# Nanobody variants against RecX

A helical methionine, its flexible, nonpolar side chain lying against the nanobody's phenylalanines, marked this binding site on the regulatory protein RecX from Nitrospirota. Every structure below was predicted and every binding outcome inferred from those predictions, with nothing measured.

RecX sequence: MSRRVTSKAAPSPDQWLQLAVRALARSDRTTAQIERLLAAKGASPAQIRAAVRRLTSLRYLDDVAFAARWADRRLARMPMGRARLQDELLATGCPEHIVQAMLRTTYRKVSERDLAMQVVMLAGQASSTRTRDRLARLLSQRGFDDDTIETVMGPLMRDGS

Starting nanobody: QVQLVESGGGLVQAGGSLRLSCAASGRTSSILATAWFRRAPGKEREFVAAISWRDGSTYYTDSVKGRFTISRDHAKNTVSLQMNSLRPEDTAVYYCAAFARGPNSFGLNASWGQGTRVTVSA

Predicted structure:
């Protein structure tokens, strides 16, 4: 334990900044995640606002860049529809307007129909027997809407009704 | 069962073109779709393109859109992948896969070809 009792009558603004910088060095974080960290460590709302302002001006915090990196990493690992990517980004604390702009940019470049077909084809590779209902549930879990699911599933697995 | 034979791979310079073919034989009436996958050195197999045998709909991974075209010759049970504007990043072994109605008529069974190598030099 290292303590500096008498020389710290008032909290130092650099103390909060350094705590946040150390956290950001360990992992990528949103503004909201840093705000929660600082609040949990005892920072006042004014101290949090000041630290966030400085971190943003120094480019340690940038929720737009965070959302772009998130979307790139997640879609590289797993095809998904906009509903799932939205849920993931909102859970990080990204502001809704940043999330919506990122969804528009992402799905303008990448077709949800093509991603849904990739999911179906990869599921067929992994299992020799998958029912239409199981495939539709998988697509729904991956965040594809009903219109996309119908478009992809209809031509492939009609059961003759 | 369905048997698949790929052909058309080779060495080509960046910016060039190749046409891959996948000939299907056996129980081809059960085929619902054919897809091309590829595996680059040190990477996992990835989806490239697919075509539905029922309505001709085509599907592509984003990195090949506008450059690759998948098509089917119904008379020959052959699916082709026309690859234009090739890049060194397209270097891979390309596999054809046929997805057919499974034993319970609700699932997909995959049959795979042996693969054909495509090398794109800088």
């Amino acid at each position: 334990m290292s303590r500096r009792v008498t020389s710290k009558a008032a909290p130092s603004p650099d103390q909060w900044l350094q705590l946040a910088v150390r956290a950001l060095a360990r992992s990528d974080r949103t503004t909201a995640q840093i705000e929660r960290l600082l609040a949990a460590k005892g920072a006042s709302p004014a101290q949090i606002r000041a630290a966030v302002r400085r971190l943003t001006s120094l480019r340690y915090l940038d929720d737009v860049a965070f959302a772009a990196r998130w979307a790139d990493r997640r879609l590289a690992r797993m095809p998904m529809g906009r509903a799932r990517l939205q849920d993931e980004l909102l859970a990080t604390g990204c502001p809704e307007h940043i999330v919506q702009a990122m969804l528009r940019t992402t799905y303008r470049k990448v077709s949800e129909r093509d991603l849904a077909m990739q999911v179906v084809m990869l599921a067929g590779q992994a299992s020799s027997t998958r029912t239409r209902d199981r495939l539709a549930r998988l697509l729904s879990q991956r965040g594809f809407d009903d219109d996309t699911i119908e478009t992809v599933m209809g031509p492939l697995m009609r059961d003759g009704s | 069962q369905v048997q698949l034979v790929e052909s058309g791979g080779g060495l080509v310079q960046a910016g060039g073109s190749l046409r891959l073919s996948c000939a299907a034989s056996g129980r081809t009436s059960s085929i619902l779709a054919t897809a091309w996958f590829r595996r680059a050195p040190g990477k996992e197999r990835e989806f490239v393109a697919a075509i539905s045998w029922r309505d001709g709909s085509t599907y592509y991974t984003d990195s090949v859109k506008g450059r690759f075209t998948i098509s089917r010759d119904h008379a020959k049970n052959t699916v082709s992948l026309q690859m234009n504007s090739l890049r060194p990043e397209d270097t891979a072994v390309y596999y054809c896969a046929a997805f057919a109605r499974g034993p319970n008529s609700f699932g997909l069974n995959a049959s795979w070809g042996q693969g054909t190598r495509v090398t794109v030099s800088a």

Numbering is sequential along each chain and follows no antibody scheme. The methionine, RecX M121, initially met F37 of the nanobody framework and F99 of CDR3. CDR3 also ran along the RecX loop from S128 to T131, while CDR1 and CDR2 reached RecX P155 and L156. Each variant was built from, and compared with, the incumbent, the best design at that point.

## 1. F106N

In CDR3, F106 rested against RecX T131. Engineered into the starting nanobody, F106N was predicted to tighten binding greatly, and the variant became the incumbent.

N106 kept that contact and added a backbone-to-backbone hydrogen bond with RecX R132. The smaller, polar residue probably let the two main chains settle together.

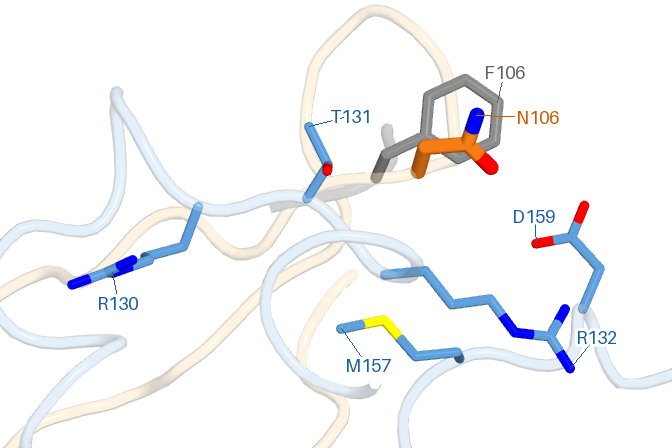
F106N near RecX R130, T131 and R132, with the old side chain gray, the new one orange and target residues blue. Each close-up shows one of several predicted models, with close polar atoms joined by dashes; the discussion ignores those that don't recur across predictions.

## 2. N109I and A110F

In CDR3, N109 grazed RecX S128 and A110 grazed RecX G124. The double substitution was expected to leave the nanobody better able to bind, and both changes were carried forward.

I109 remained marginal, whereas F110 lay against RecX G124, Q125 and S128 and paired with the S128 backbone. Nanobody F99 also gained RecX V120 and L156. Glycine leaves room on a helix for a flat ring, which suggested F110 as the main contributor, although neither substitution was tried alone.

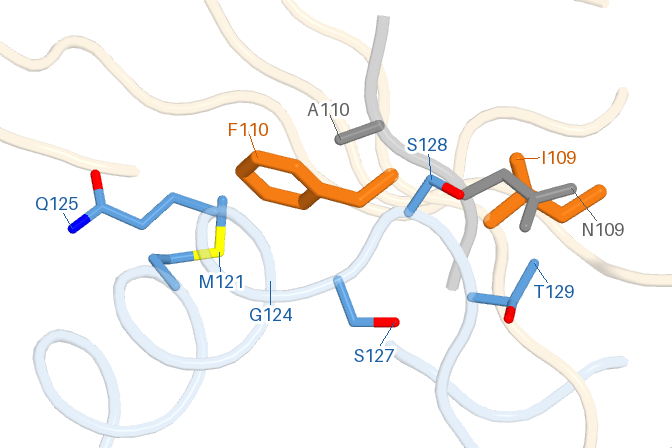
N109I and A110F near RecX G124, Q125 and S128.

## 3. L32F, A33V and N104M

In CDR1, L32 leaned on RecX L156 and A33 just reached it, while N104 in CDR3 had no steady partner. The modelled complex bearing these substitutions was about as tight as the incumbent's, and they were not kept.

F32 covered RecX P155 and L156, V33 met RecX M117, and M104 remained unengaged. The added nonpolar contact brought no evident net benefit.

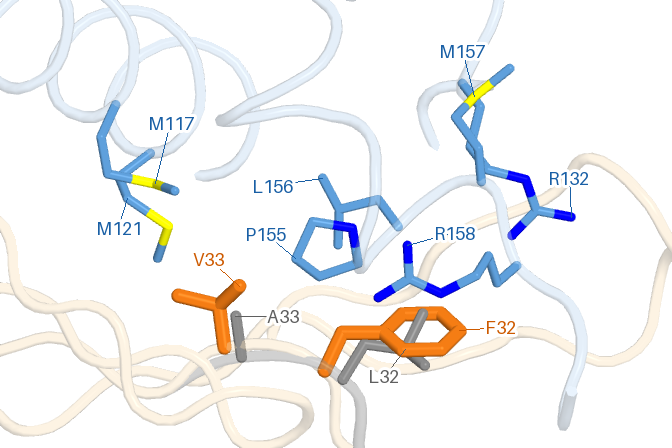
L32F and A33V near RecX M117, P155 and L156.

## 4. N104Y and F110S

Nanobody N104 lacked a stable contact, while F110 covered RecX G124, Q125 and S128. Introduced together, N104Y and F110S loosened predicted binding sharply, so the incumbent stayed.

Y104 found no partner either. S110 only brushed RecX G124 and lost the backbone bond to S128. Removing the ring was the likelier cause, though the pair did not isolate it.

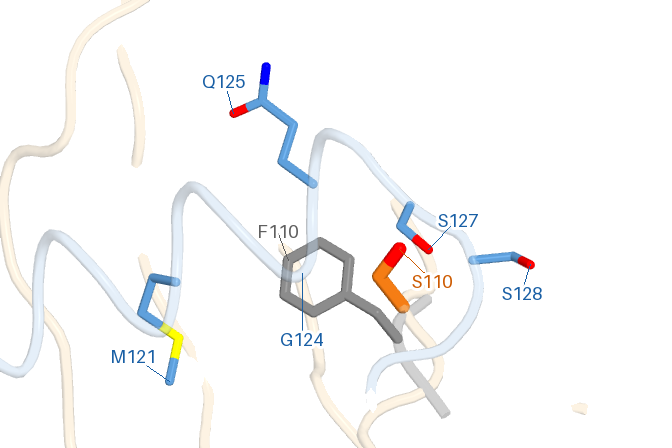
F110S near RecX G124, Q125 and S128.

## 5. R101F

R101 in CDR3 lay against RecX R158. The R101F variant was predicted to be far less able to bind and was set aside.

F101 barely reached RecX G160, and nanobody N106 lost its backbone bond to RecX R132. Despite having a like-charged neighbour, the long, flexible arginine may have supported a CDR3 shape that the rigid ring did not.

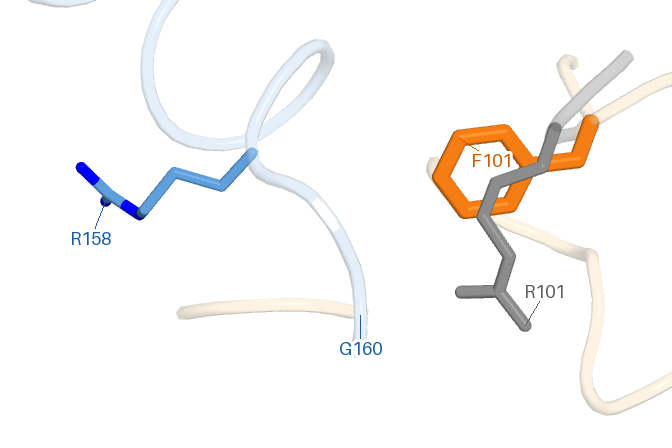
R101F near RecX R158 and G160.

## 6. L108E

L108 in CDR3 paired its backbone with RecX R130 and set its side chain against RecX L156. The computed complex bearing L108E was much looser than the incumbent's, and leucine was retained.

E108 merely skimmed RecX T129, R130 and R132, and nanobody N106 lost its hydrogen bonds to RecX R132 and D133. A carboxylate was probably too costly to bury against a leucine, even with arginines nearby.

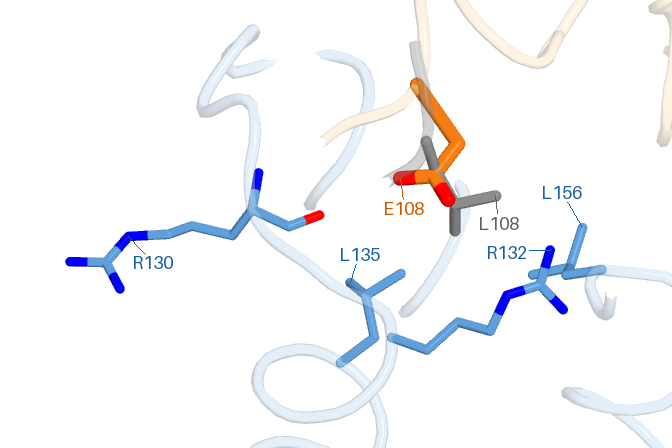
L108E near RecX R130, R132, L135 and L156.

## 7. G107D

G107 in CDR3 made only glancing contact with RecX R130. Placed in the incumbent, G107D roughly preserved predicted binding and did not displace it.

D107 lightly touched RecX R130, T131 and R132 without forming a salt bridge. This position apparently tolerated the negative charge that its neighbour could not, perhaps because it was more exposed.

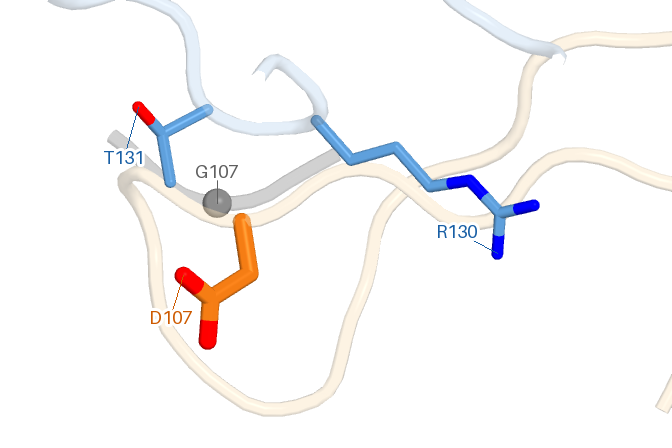
G107D near RecX R130 and T131.

## 8. R101L and F110L

Nanobody R101 contacted RecX R158, and F110 spanned RecX G124, Q125 and S128. The two leucines were expected to leave the nanobody much less able to bind, and neither was kept.

The complex could not be modelled with confidence, so the new contacts were unknown. The result agreed with the cost of replacing R101 in variant 5, but the share due to F110L could not be separated.

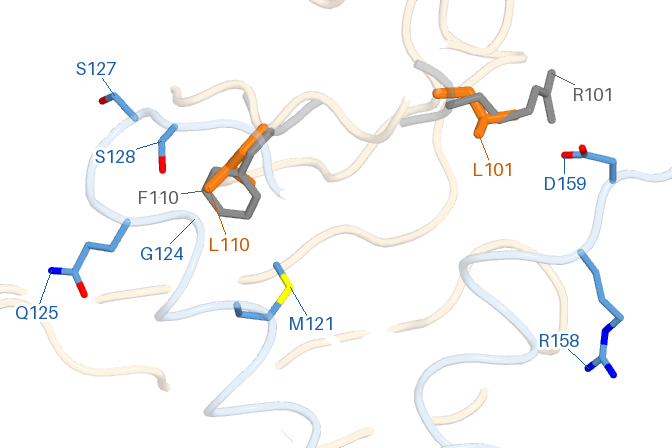
R101L and F110L with RecX G124, Q125, S128 and R158.

## 9. L32K

L32 in CDR1 sat against RecX L156. The complex bearing L32K was predicted to be looser, and the incumbent stood.

K32 still reached L156, but nanobody S52 lost RecX P155, and contacts gained elsewhere did not compensate. Lysine offers a hydrocarbon stem, yet its charged tip probably suited this nonpolar patch less well than leucine or phenylalanine did.

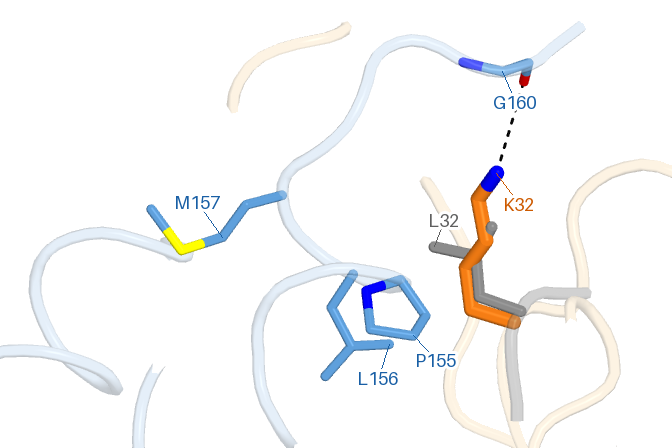
L32K near RecX P155, L156 and M157.

## 10. N106K

Nanobody N106 shared a backbone hydrogen bond with RecX R132 and also bonded to RecX D133. Built into the incumbent, N106K greatly weakened computed binding and was dropped.

K106 held no steady contact, although acidic D133 might have seemed a natural partner. The site seemed to reward asparagine's compact hydrogen-bonding geometry more than an opposite charge.

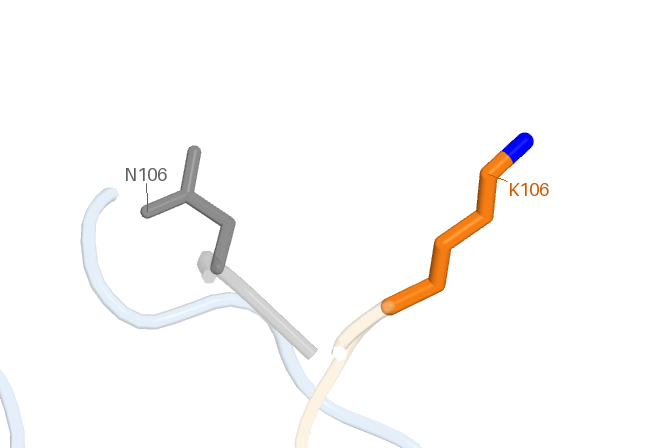
N106K, with the previous nanobody overlaid on the new pose and no RecX residue close enough to be drawn.

## 11. R54K, N104D and L108N

R54 in CDR2 bonded to the backbone of RecX G154 and M157 and touched P155. Nanobody N104 was unengaged, and L108 held RecX R130 and L156. The triple variant was predicted to be far less able to bind and was discarded.

No reliable arrangement of the complex emerged, so contacts could not explain the loss. A polar residue at 108 was a plausible cause, given L108E, but the other substitutions may have contributed.

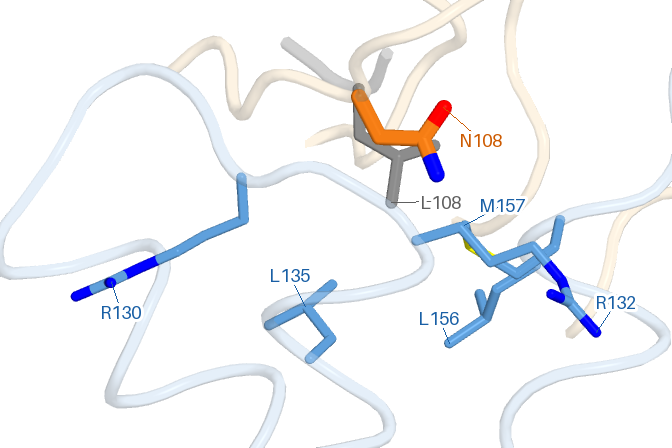
L108N with RecX R130, R132, L135 and L156.

## 12. A33V, R54S and G107D

Nanobody A33 and G107 grazed RecX L156 and R130, respectively, while R54 engaged RecX G154, P155 and M157. The modelled complex bearing all three substitutions was tighter, and this variant became the incumbent.

V33 nestled against RecX P155 and L156, S54 met RecX R158, and D107 made a backbone hydrogen bond with RecX R132. Nanobody F110 also reached RecX M121. R54 had been close to R158 in the starting design, so serine may have relieved charge repulsion. G107D alone and A33V in other company had changed little, but R54S was not isolated, and the gain may have needed the combination.

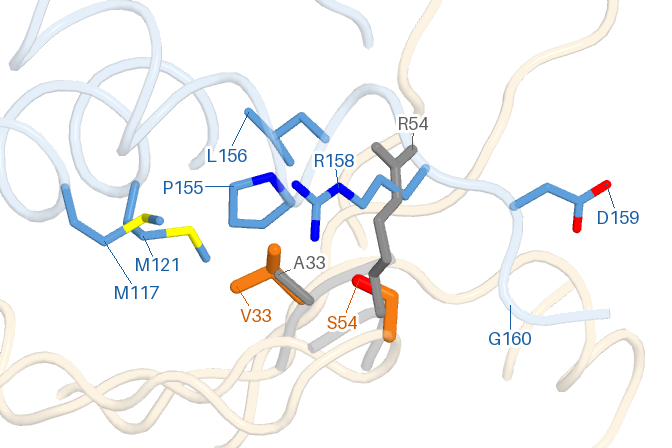
A33V and R54S near RecX P155, L156 and R158.

## 13. N106Y and F110S

Nanobody N106 bonded to RecX R132 and D133, and F110 covered RecX M121, G124, Q125 and S128. Engineered into the incumbent, the pair loosened predicted binding severely and was not retained.

Y106 made a backbone bond with RecX T131 instead, S110 only skimmed RecX G124 and Q125, and nanobody D107 lost its bond to RecX R132. Both substitutions probably hurt, one by crowding a polar site and the other by stripping away packing surface.

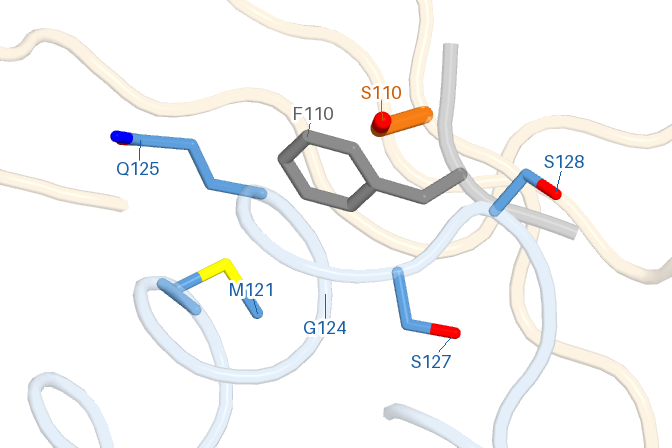
F110S near RecX M121, G124, Q125 and S128.

## 14. Y59N and F99N

Y59 in CDR2 lay on RecX R113 and M117, while F99 in CDR3 sat among RecX V120, M121, G124, R130 and L156. The two asparagines were expected to leave the nanobody far less able to bind, and the incumbent remained.

N59 touched RecX D114 and M117, but N99 scarcely reached RecX V120, M121 and L156. Underfilling this largely hydrophobic pocket was a likely cause, though losing the tyrosine may also have mattered.

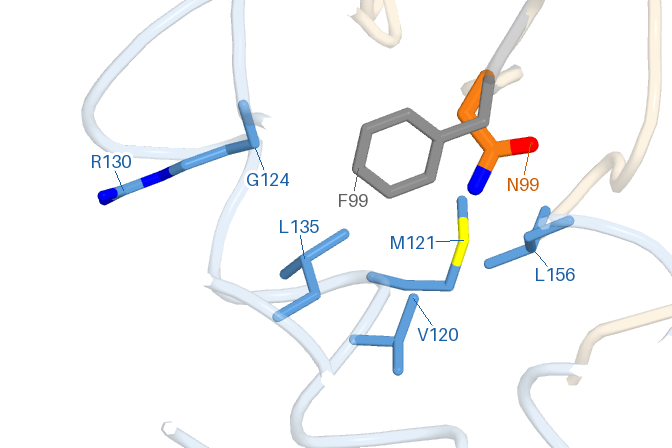
F99N near RecX V120, M121, G124 and L156.

## 15. A50F and F99Q

A50 in CDR2 just reached RecX M117, and nanobody F99 occupied the pocket beside RecX M121. The complex bearing A50F and F99Q was computed to be much looser, so neither was adopted.

F50 pressed against RecX M117 and P155, while Q99 bonded to the RecX V120 backbone and kept M121 and L156. In the framework, F47 lost RecX Q118 and Y60 lost its bond to RecX D114. The new hydrogen bond probably could not replace a buried ring, and bulk at 50 may have shifted the framework.

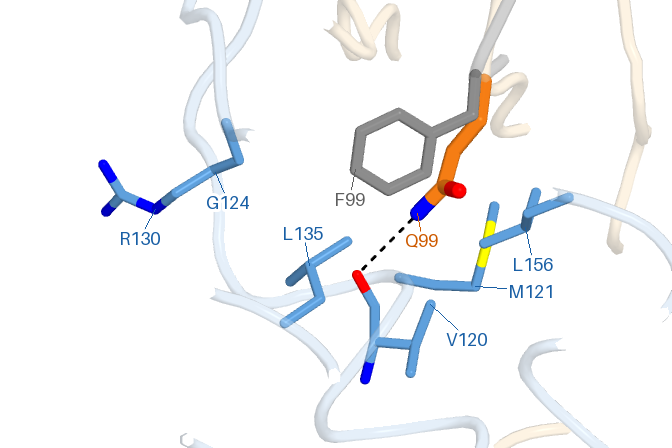
F99Q near RecX V120, M121 and L156.

## 16. Y59H, F99N and F110L

Nanobody Y59 rested on RecX R113 and M117, while F99 and F110 both covered RecX M121 and G124, among other residues. Introduced together, these substitutions greatly loosened predicted binding, and the incumbent was kept.

H59 retained its partners and added a hydrogen bond to RecX D114, but N99 held only RecX M121 and L110 only RecX G124. Lost aromatic packing probably outweighed the polar gain.

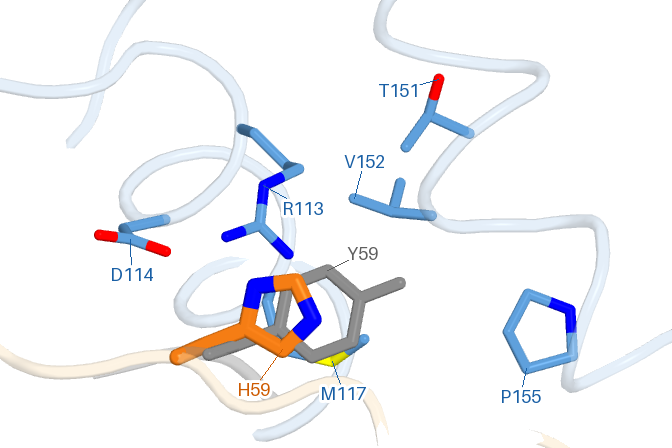
Y59H near RecX R113, D114 and M117.

## The best design

Variant 12 ranked highest, with far better predicted binding than the start. It carried A33V, R54S, F106N, G107D, N109I and A110F.

Final nanobody: QVQLVESGGGLVQAGGSLRLSCAASGRTSSILVTAWFRRAPGKEREFVAAISWSDGSTYYTDSVKGRFTISRDHAKNTVSLQMNSLRPEDTAVYYCAAFARGPNSNDLIFSWGQGTRVTVSA

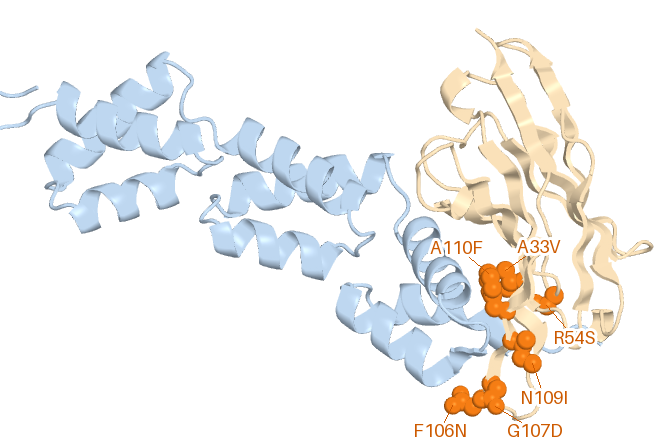
The final complex, with RecX pale blue, the nanobody pale orange and side chains that differ from the start as orange spheres.

## What RecX wants from a binder

The predictions favored a CDR3 that combined hydrophobic packing with backbone pairing. Phenylalanines at 99 and 110 covered the RecX helix around M121 and G124, leucine at 108 met RecX L156, and asparagine at 106 bonded to RecX R132 and D133. The main chain paired with RecX S128, R130 and R132, and arginine was preferred at 101. Around this core, the favored design had nonpolar residues at 32 and 33, tyrosine at 59, and serine at 54 together with aspartate at 107.

The predictions argued against lysine at 32 or 106, an aromatic ring at 101 or 106, and glutamate at 108. Variants with polar residues at 99 or smaller ones at 110 also fared poorly, always alongside other substitutions. An opposite charge nearby or an extra hydrogen bond did not appear to make up for lost packing in the hydrophobic core.